Tuning a minibinder against an EF-hand domain-containing protein

The target is an EF-hand domain-containing protein from Rhizobiaceae, or possibly one domain of it.

Target sequence: MSSLAILMAVAPSVASAQQPLLSDPEIYEKDHYRKECPGVLFGDGFIKRFDVNNDGLIDAVVNHGEMTCKGQKGIGCTEEGCPNNFYLQVKEGGYFMIATAQIYGYDFVKRFGNMVFVFKMHPKYCNRTEKPDCEMTVRIRGAQMVTISKK

Starting minibinder: QRVRMYFKVEGGKAKQSILHFGQPPLLTLVKSSARKVGDKYEVDLELRDASGKIHRVRLLAPTKYFAVDVDLN

In silico complex, binder last:
């Protein structure tokens, strides 16, 4: 048993577990926040479902600003906006998060023949100290987001 | 605290899929390797936390898109 398994002892591993992709981001996030805030309410805008990458599979966007916890609108919201989680459904099954954004809001619009997200973000992300808010244009290519521009 | 991370196997590596806009990540991917073994992928990850500490994770992923829950307690 004089193992060399002790040779460069792998740094202590954290408790970790491989997980299947989410079957439904709405169920997952609602279950999570029901535990974090008993009695939490979810607004109509908590989840939006649409095809964001034109692959015929419906994707999901979860908006944490659409939760009400003990009378307070939003969870994780700051002066920089609220968290929004962007999930793609993949052909292999399940939902795969590709972005989390602290934003005031977003639009999904056509520009130059492509569907893009336009994030409304704090001015500092455009290297400004004051208004106007930063407009960040983001496209999905395959299974990842790519920033196109900011202004 | 539990952190869920998402990865894609590509080009002999596992790549972190999540882009963060206006939120710093709690864990960042420093290094990875991935190789196909049968229908699955052997994956090694090196993750850095906010304090700079390195955490190493080894797993067998059933597909090239997978998630990992990491407990930072």
């Amino acid at each position: 048993m004089s193992s060399l398994a002790i040779l460069m002892a792998v740094a202590p591993s954290v408790a970790s577990a491989q997980q299947p992709l989410l079957s439904d981001p709405e169920i997952y996030e609602k279950d999570h926040y029901r535990k974090e805030c008993p009695g939490v309410l979810f607004g109509d805008g908590f989840i939006k479902r649409f095809d964001v990458n034109n692959d015929g599979l419906i994707d999901a966007v979860v908006n944490h600003g659409e939760m009400t916890c003990k009378g307070q609108k939003g969870i994780g919201c700051t002066e920089e906006g609220c968290p929004n989680n962007f999930y793609l459904q993949v052909k292999e099954g399940g939902y795969f998060m590709i972005a989390t954004a602290q934003i005031y809001g977003y639009d999904f619009v056509k520009r130059f023949g492509n569907m893009v997200f336009v994030f409304k973000m704090h001015p500092k992300y455009c290297n400004r100290t004051e208004k106007p808010d930063c407009e960040m244009t983001v496209r999905i290519r395959g299974a990842q987001m790519v920033t196109i521009s900011k202004k | 605290q539990r952190v869920r991370m998402y990865f894609k196997v590509e080009g002999g590596k596992a790549k972190q899929s999540i882009l963060h806009f206006g939120q710093p990540p709690l864990l960042t991917l420093v290094k990875s390797s991935a190789r196909k073994v049968g229908d699955k992928y052997e994956v090694d990850l090196e993750l850095r936390d906010a304090s700079g500490k390195i955490h190493r994770v080894r797993l067998l992923a059933p597909t090239k898109y997978f998630a990992v829950d990491v407990d930072l307690n």

Every structure and binding effect here is a computer prediction, not a measurement.

The first trial makes three substitutions in the binder's strands: R58→N, Y65→F and A67→L. R58 has no steady target contact, Y65 rests against target V90, E92, F96 and A143, and A67 shares a backbone hydrogen bond with target Q19. Is the variant predicted to bind more or less avidly? Far less, so the starting design remains the reference, the best design so far. F65 trades target A143 for L21, and L67 loses the backbone bond. Disturbed strand pairing may be responsible, though no substitution is isolated.

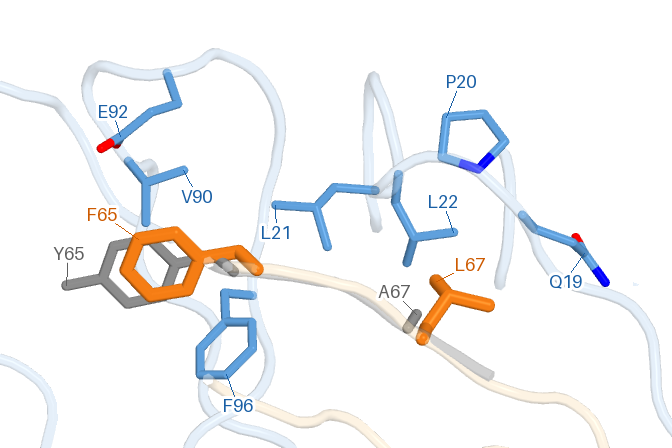
Y65→F and A67→L near target Q19, L21 and F96, with old side chains gray, new ones orange and target residues blue. In every panel, a dashed line is a polar contact in that particular model; a bond that most other predictions lack is treated as absent in the text.

Binder D71 touches target A15 and bonds to its backbone. Is D71→E predicted to be affinity-enhancing, affinity-reducing or neutral? Affinity-enhancing, and it enters the reference. The longer acid keeps the same contacts, while binder Q23 loses a hydrogen bond to target T100, so the contacts do not explain the gain.

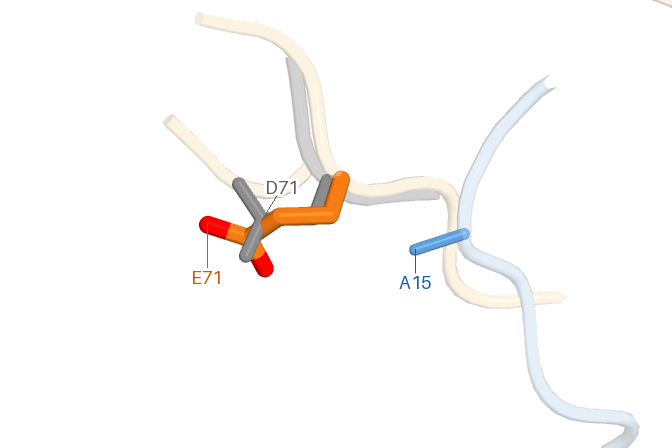
D71→E beside target A15.

Next come K40→R, at a strand position without steady target contact, and P62→E, at a loop proline lying against target Q18. Is the variant likely to gain or lose affinity? It is predicted to lose. R40 still has no steady partner, and E62 only grazes Q18. Losing proline's rigidity may loosen the loop.

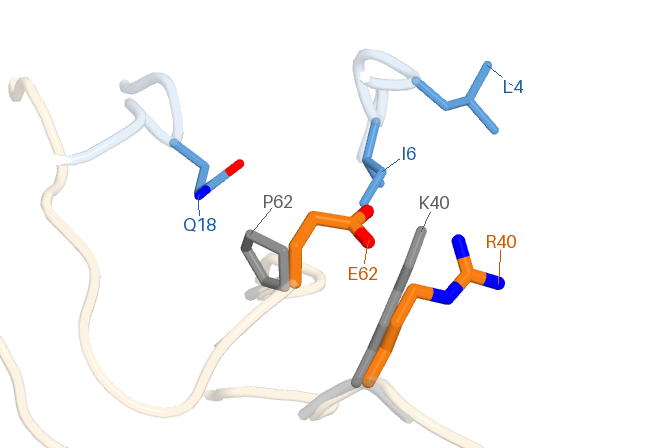
P62→E and K40→R with target L4, I6 and Q18.

Binder R4 lies against target Q19 and Y28, binder F7 brushes target F96, and binder D69 hydrogen-bonds to target Q19 and the A17 backbone. Would R4→K, F7→M and D69→N together mature affinity? No, predicted affinity erodes sharply. K4 makes only glancing contacts, M7 still brushes F96, and N69 loses both bonds. These modest chemical changes seem to loosen the hold around Q19.

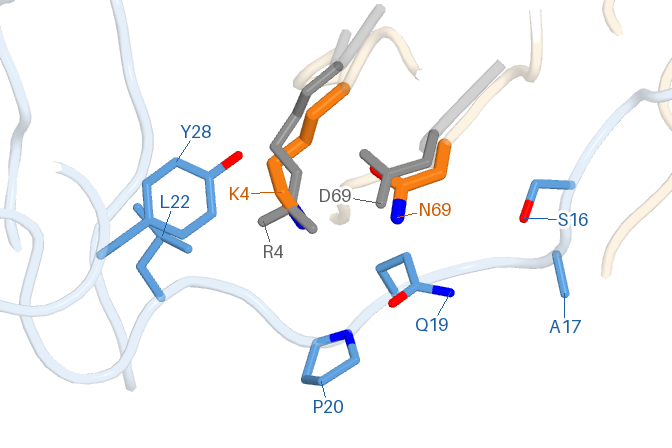
D69→N and R4→K near target A17, Q19 and Y28.

In the same strand as D69, V68 skims target S16 through Q18, and V70 touches target V14. What is the call on V68→Y with V70→F: keep, cut or indifferent? Cut, since predicted binding worsens. Y68 settles against target A17 and Q18, but F70 has no steady contact, and binder H55 and V57 lose theirs. The rings may be too bulky here.

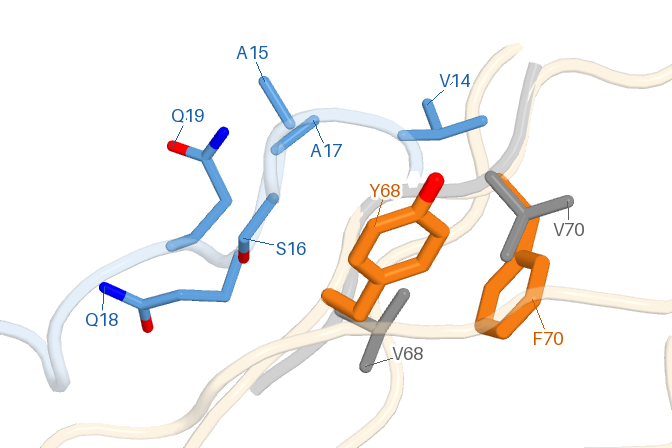
V68→Y and V70→F along target V14 through Q19.

Binder F21 sits among target A99, A101, F119, M121, M136 and V138, while binder F7 and F66 touch the target only lightly. Does binding survive F7→R, F21→E and F66→Y intact? No, it is predicted to weaken greatly, and the binder cannot be placed reliably. A charge in F21's hydrophobic pocket is the likeliest cause, though the other substitutions may contribute.

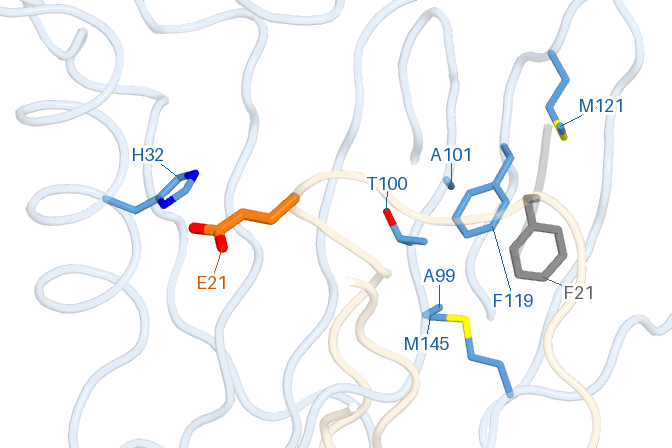
F21→E, overlaid on the earlier design's pose, near target A99, F119 and M121.

Binder L19 pairs its backbone with target I98 and T100 and leans on target M145. Should the L19→N variant bind more or less avidly? About equally, by prediction, so the reference stands. N19 keeps the pairing and bonds to the M145 backbone, although binder E71 lets go of target A15. The backbone may matter more than the side chain at this position.

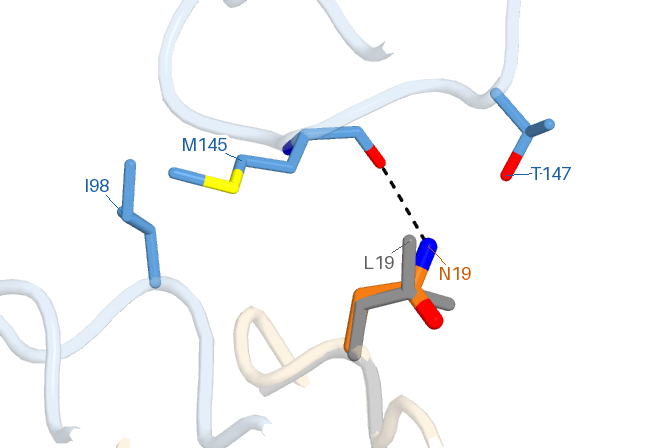
L19→N with target I98, M145 and T147.

Binder Y6 nestles against target L21, F96 and M97, binder L60 grazes target Q18, and binder A67 pairs with target Q19. Do Y6→L, L60→Y and A67→V enhance affinity, reduce it or leave it alone? They greatly reduce predicted affinity. No dependable bound structure emerges, so a lost ring at position 6 and crowding at 67 are only guesses at the cause.

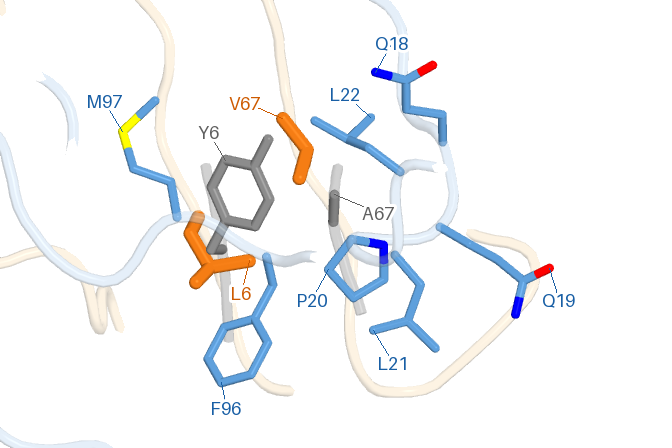
Y6→L and A67→V near target Q19, L21, F96 and M97.

The binder's strand residue H55 touches target V14. Is H55→V likely to gain or lose affinity? The prediction is a loss. Valine still reaches V14, but binder V70 no longer does, suggesting that histidine helps organize this small cluster.

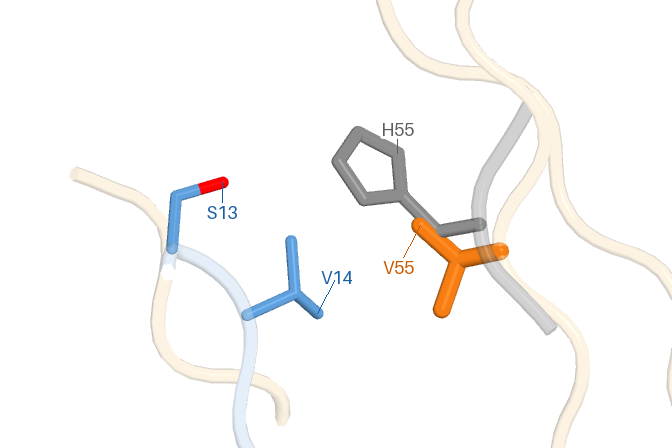
H55→V beside target S13 and V14.

Y6→F removes the hydroxyl from the ring that meets target L21, F96 and M97. Would it count as affinity-maturing? No, it erodes predicted affinity. F6 keeps those partners and adds target L22, yet binder H55, P62 and V70 lose contacts. The hydroxyl may help set the binder's overall position.

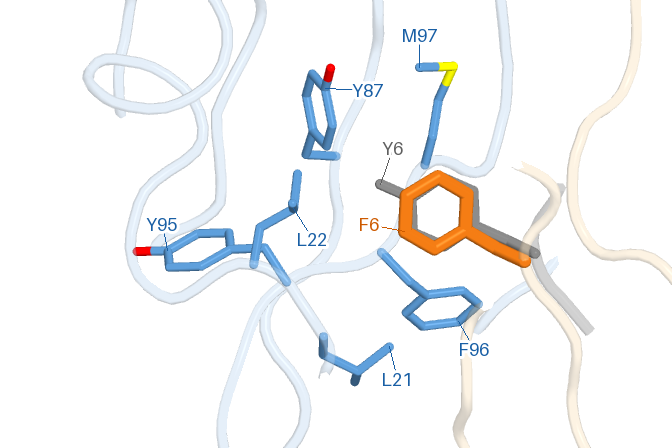
Y6→F among target L21, L22, F96 and M97.

The binder's strand residue F66 only skims target Q18, Q19, L21 and F96. Is F66→Y one to keep, cut or shrug at? Cut, as modelled binding worsens. Y66 skims just L21 and F96, while binder R58 picks up target L7. A hydroxyl may be poorly accommodated beside these nonpolar groups.

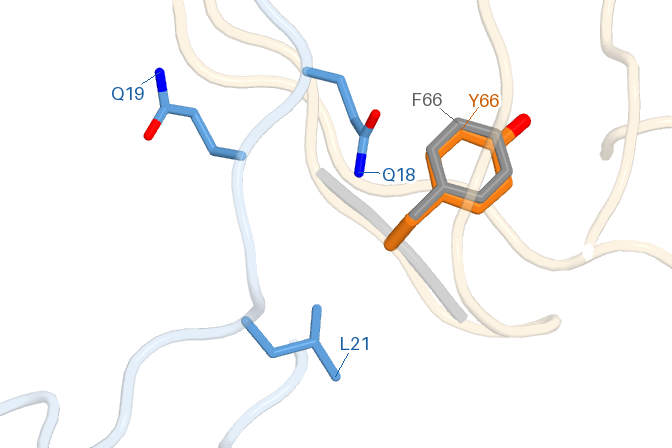
F66→Y near target Q18, Q19 and L21.

Y65→F returns, on the target patch around V90 and F96, now with A67→S opposite target Q19. Does binding come through intact? No, it is predicted to weaken. F65 retains tyrosine's contacts, and S67 keeps the backbone pairing and adds a hydrogen bond to the Q19 backbone. The contacts leave this loss unexplained.

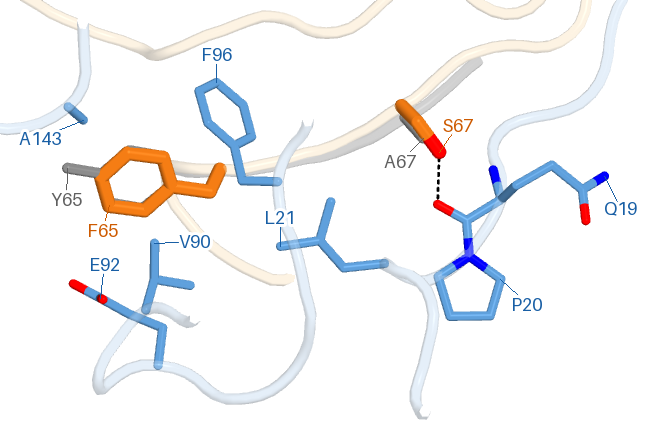
Y65→F and A67→S with target Q19, V90, E92 and F96.

R2 and M5, in the binder's first strand, have no steady target contacts. With R2→Y and M5→E, is binding expected to be more or less avid? More avid, and both join the reference. Neither new residue engages the target. Binder T63 gains contact with target E92, while binder Q23, P62 and V70 lose interactions. Any benefit is probably indirect, perhaps through the binder's own sheet.

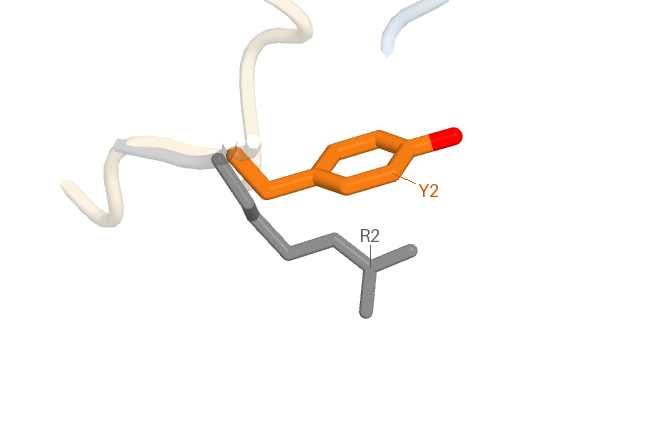
R2→Y, with no target residue close enough to draw.

In the binder's loops, S17 touches target F96 and bonds to the M97 backbone, and G22 bonds through its backbone to target Y125. Binder A61 brushes target Q18. Are S17→M, G22→F and A61→Y together enhancing, reducing or neutral? Strongly affinity-reducing in the prediction, with no trustworthy placement of the binder. All three enlarge small residues, so crowding is plausible.

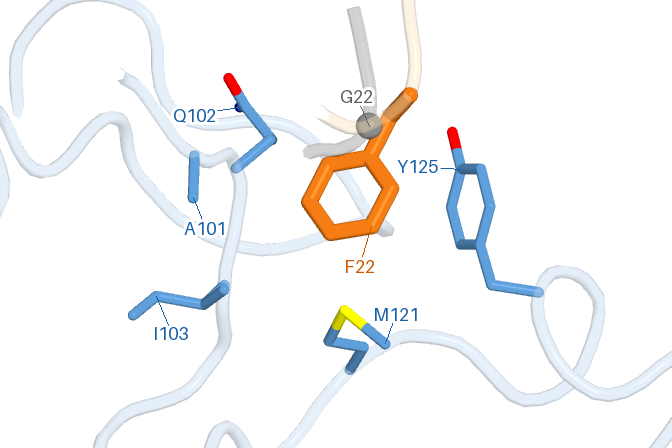
G22→F near target Q102, M121 and Y125.

Binder K8 grazes target F96 and Q144, binder V70 now grazes target A15 and S16, and binder E71 pairs with A15. Are K8→R, V70→I and the reversal E71→D likely to gain or lose affinity? They are predicted to gain, and all three enter the reference. R8 lies against Q144 and hydrogen-bonds to it, I70 skims S16, and D71 touches A15 without the backbone bond. Arginine's reach offers a plausible explanation, but it is not tested alone.

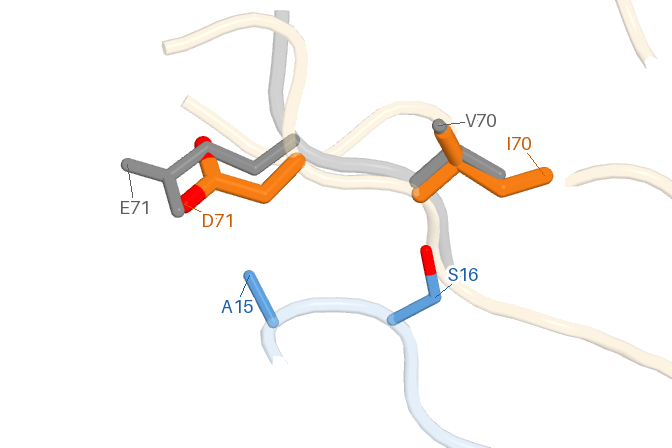
E71→D and V70→I beside target A15 and S16.

Binder R4 still rests on target Q19 and Y28. Would R4→Y mature affinity? No, predicted affinity falls steeply. Y4 keeps Q19 and bonds to the backbone of target P20, but gives up Y28, and binder D69 loses its hydrogen bond to Q19. As the earlier lysine also suggests, arginine's length and broad charged tip may suit this site.

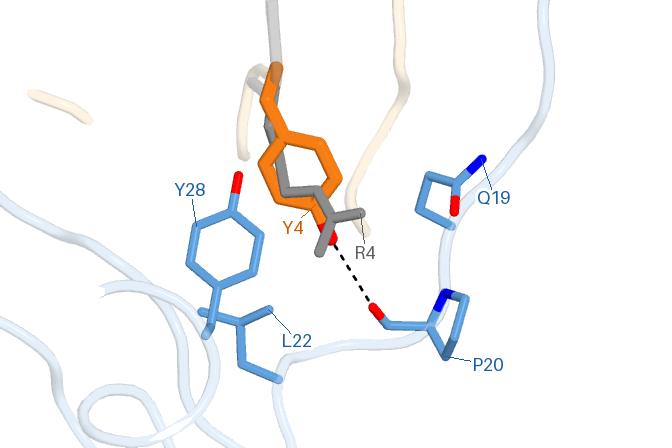
R4→Y with target Q19, P20, L22 and Y28.

The binder's loop residue I18 lies on target M97, A99 and T100, binder I70 skims target S16, and binder D71 touches target A15. What is the call on I18→Y, I70→H and D71→F? Cut, because predicted binding is far worse. H70 bonds to S16 and F71 pairs with A15, but Y18 has no steady contact and binder L19 loses its backbone bond to target I98. Damage around position 18 probably outweighs the new bonds.

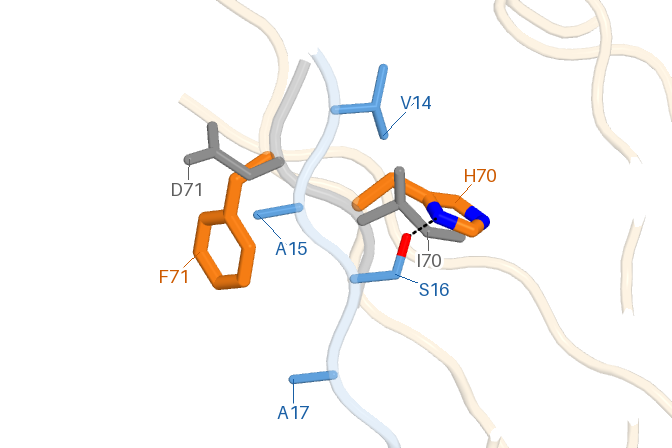
D71→F and I70→H along target V14 through A17.

The best design carries R2→Y, M5→E, K8→R and V70→I, with position 71 back at aspartate. Its predicted binding is far better than the starting design's, and its interface is modelled with confidence.

Final sequence: QYVREYFRVEGGKAKQSILHFGQPPLLTLVKSSARKVGDKYEVDLELRDASGKIHRVRLLAPTKYFAVDIDLN

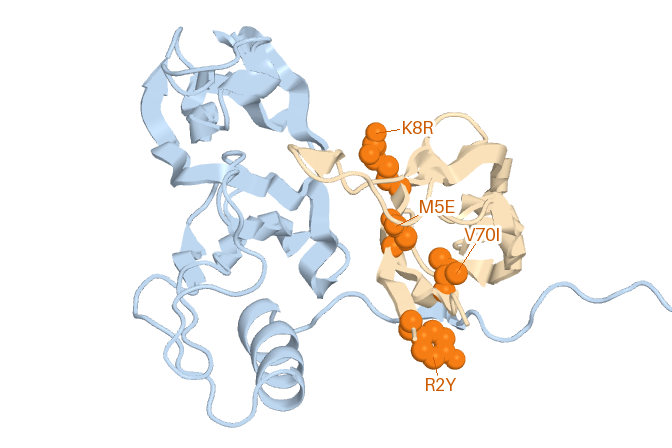
The final complex, with the target pale blue, the binder pale orange and side chains that differ from the start as orange spheres.

The predictions favor a binder that pairs backbones with two stretches of this target: binder L19 and F21 with target I98, T100 and Q102, and binder A67 and D69 with target Q19 and A17. Around that frame, they favor phenylalanine at 21 for the hydrophobic pocket, isoleucine at 18, and tyrosines at 6 and probably 65 against target F96. Arginine suits position 4, beside target Q19 and Y28, and probably position 8, beside target Q144. Histidine at 55 and phenylalanine at 66 each beat the alternative tried, while position 19 tolerates asparagine.

The predictions argue against charge at binder position 21 and extra bulk at 17, 18, 22, 67 and 68, though these warnings come from combined substitutions. Above all, they favor preserving the paired strands and their hydrophobic packing, since several variants add a hydrogen bond and still fare worse.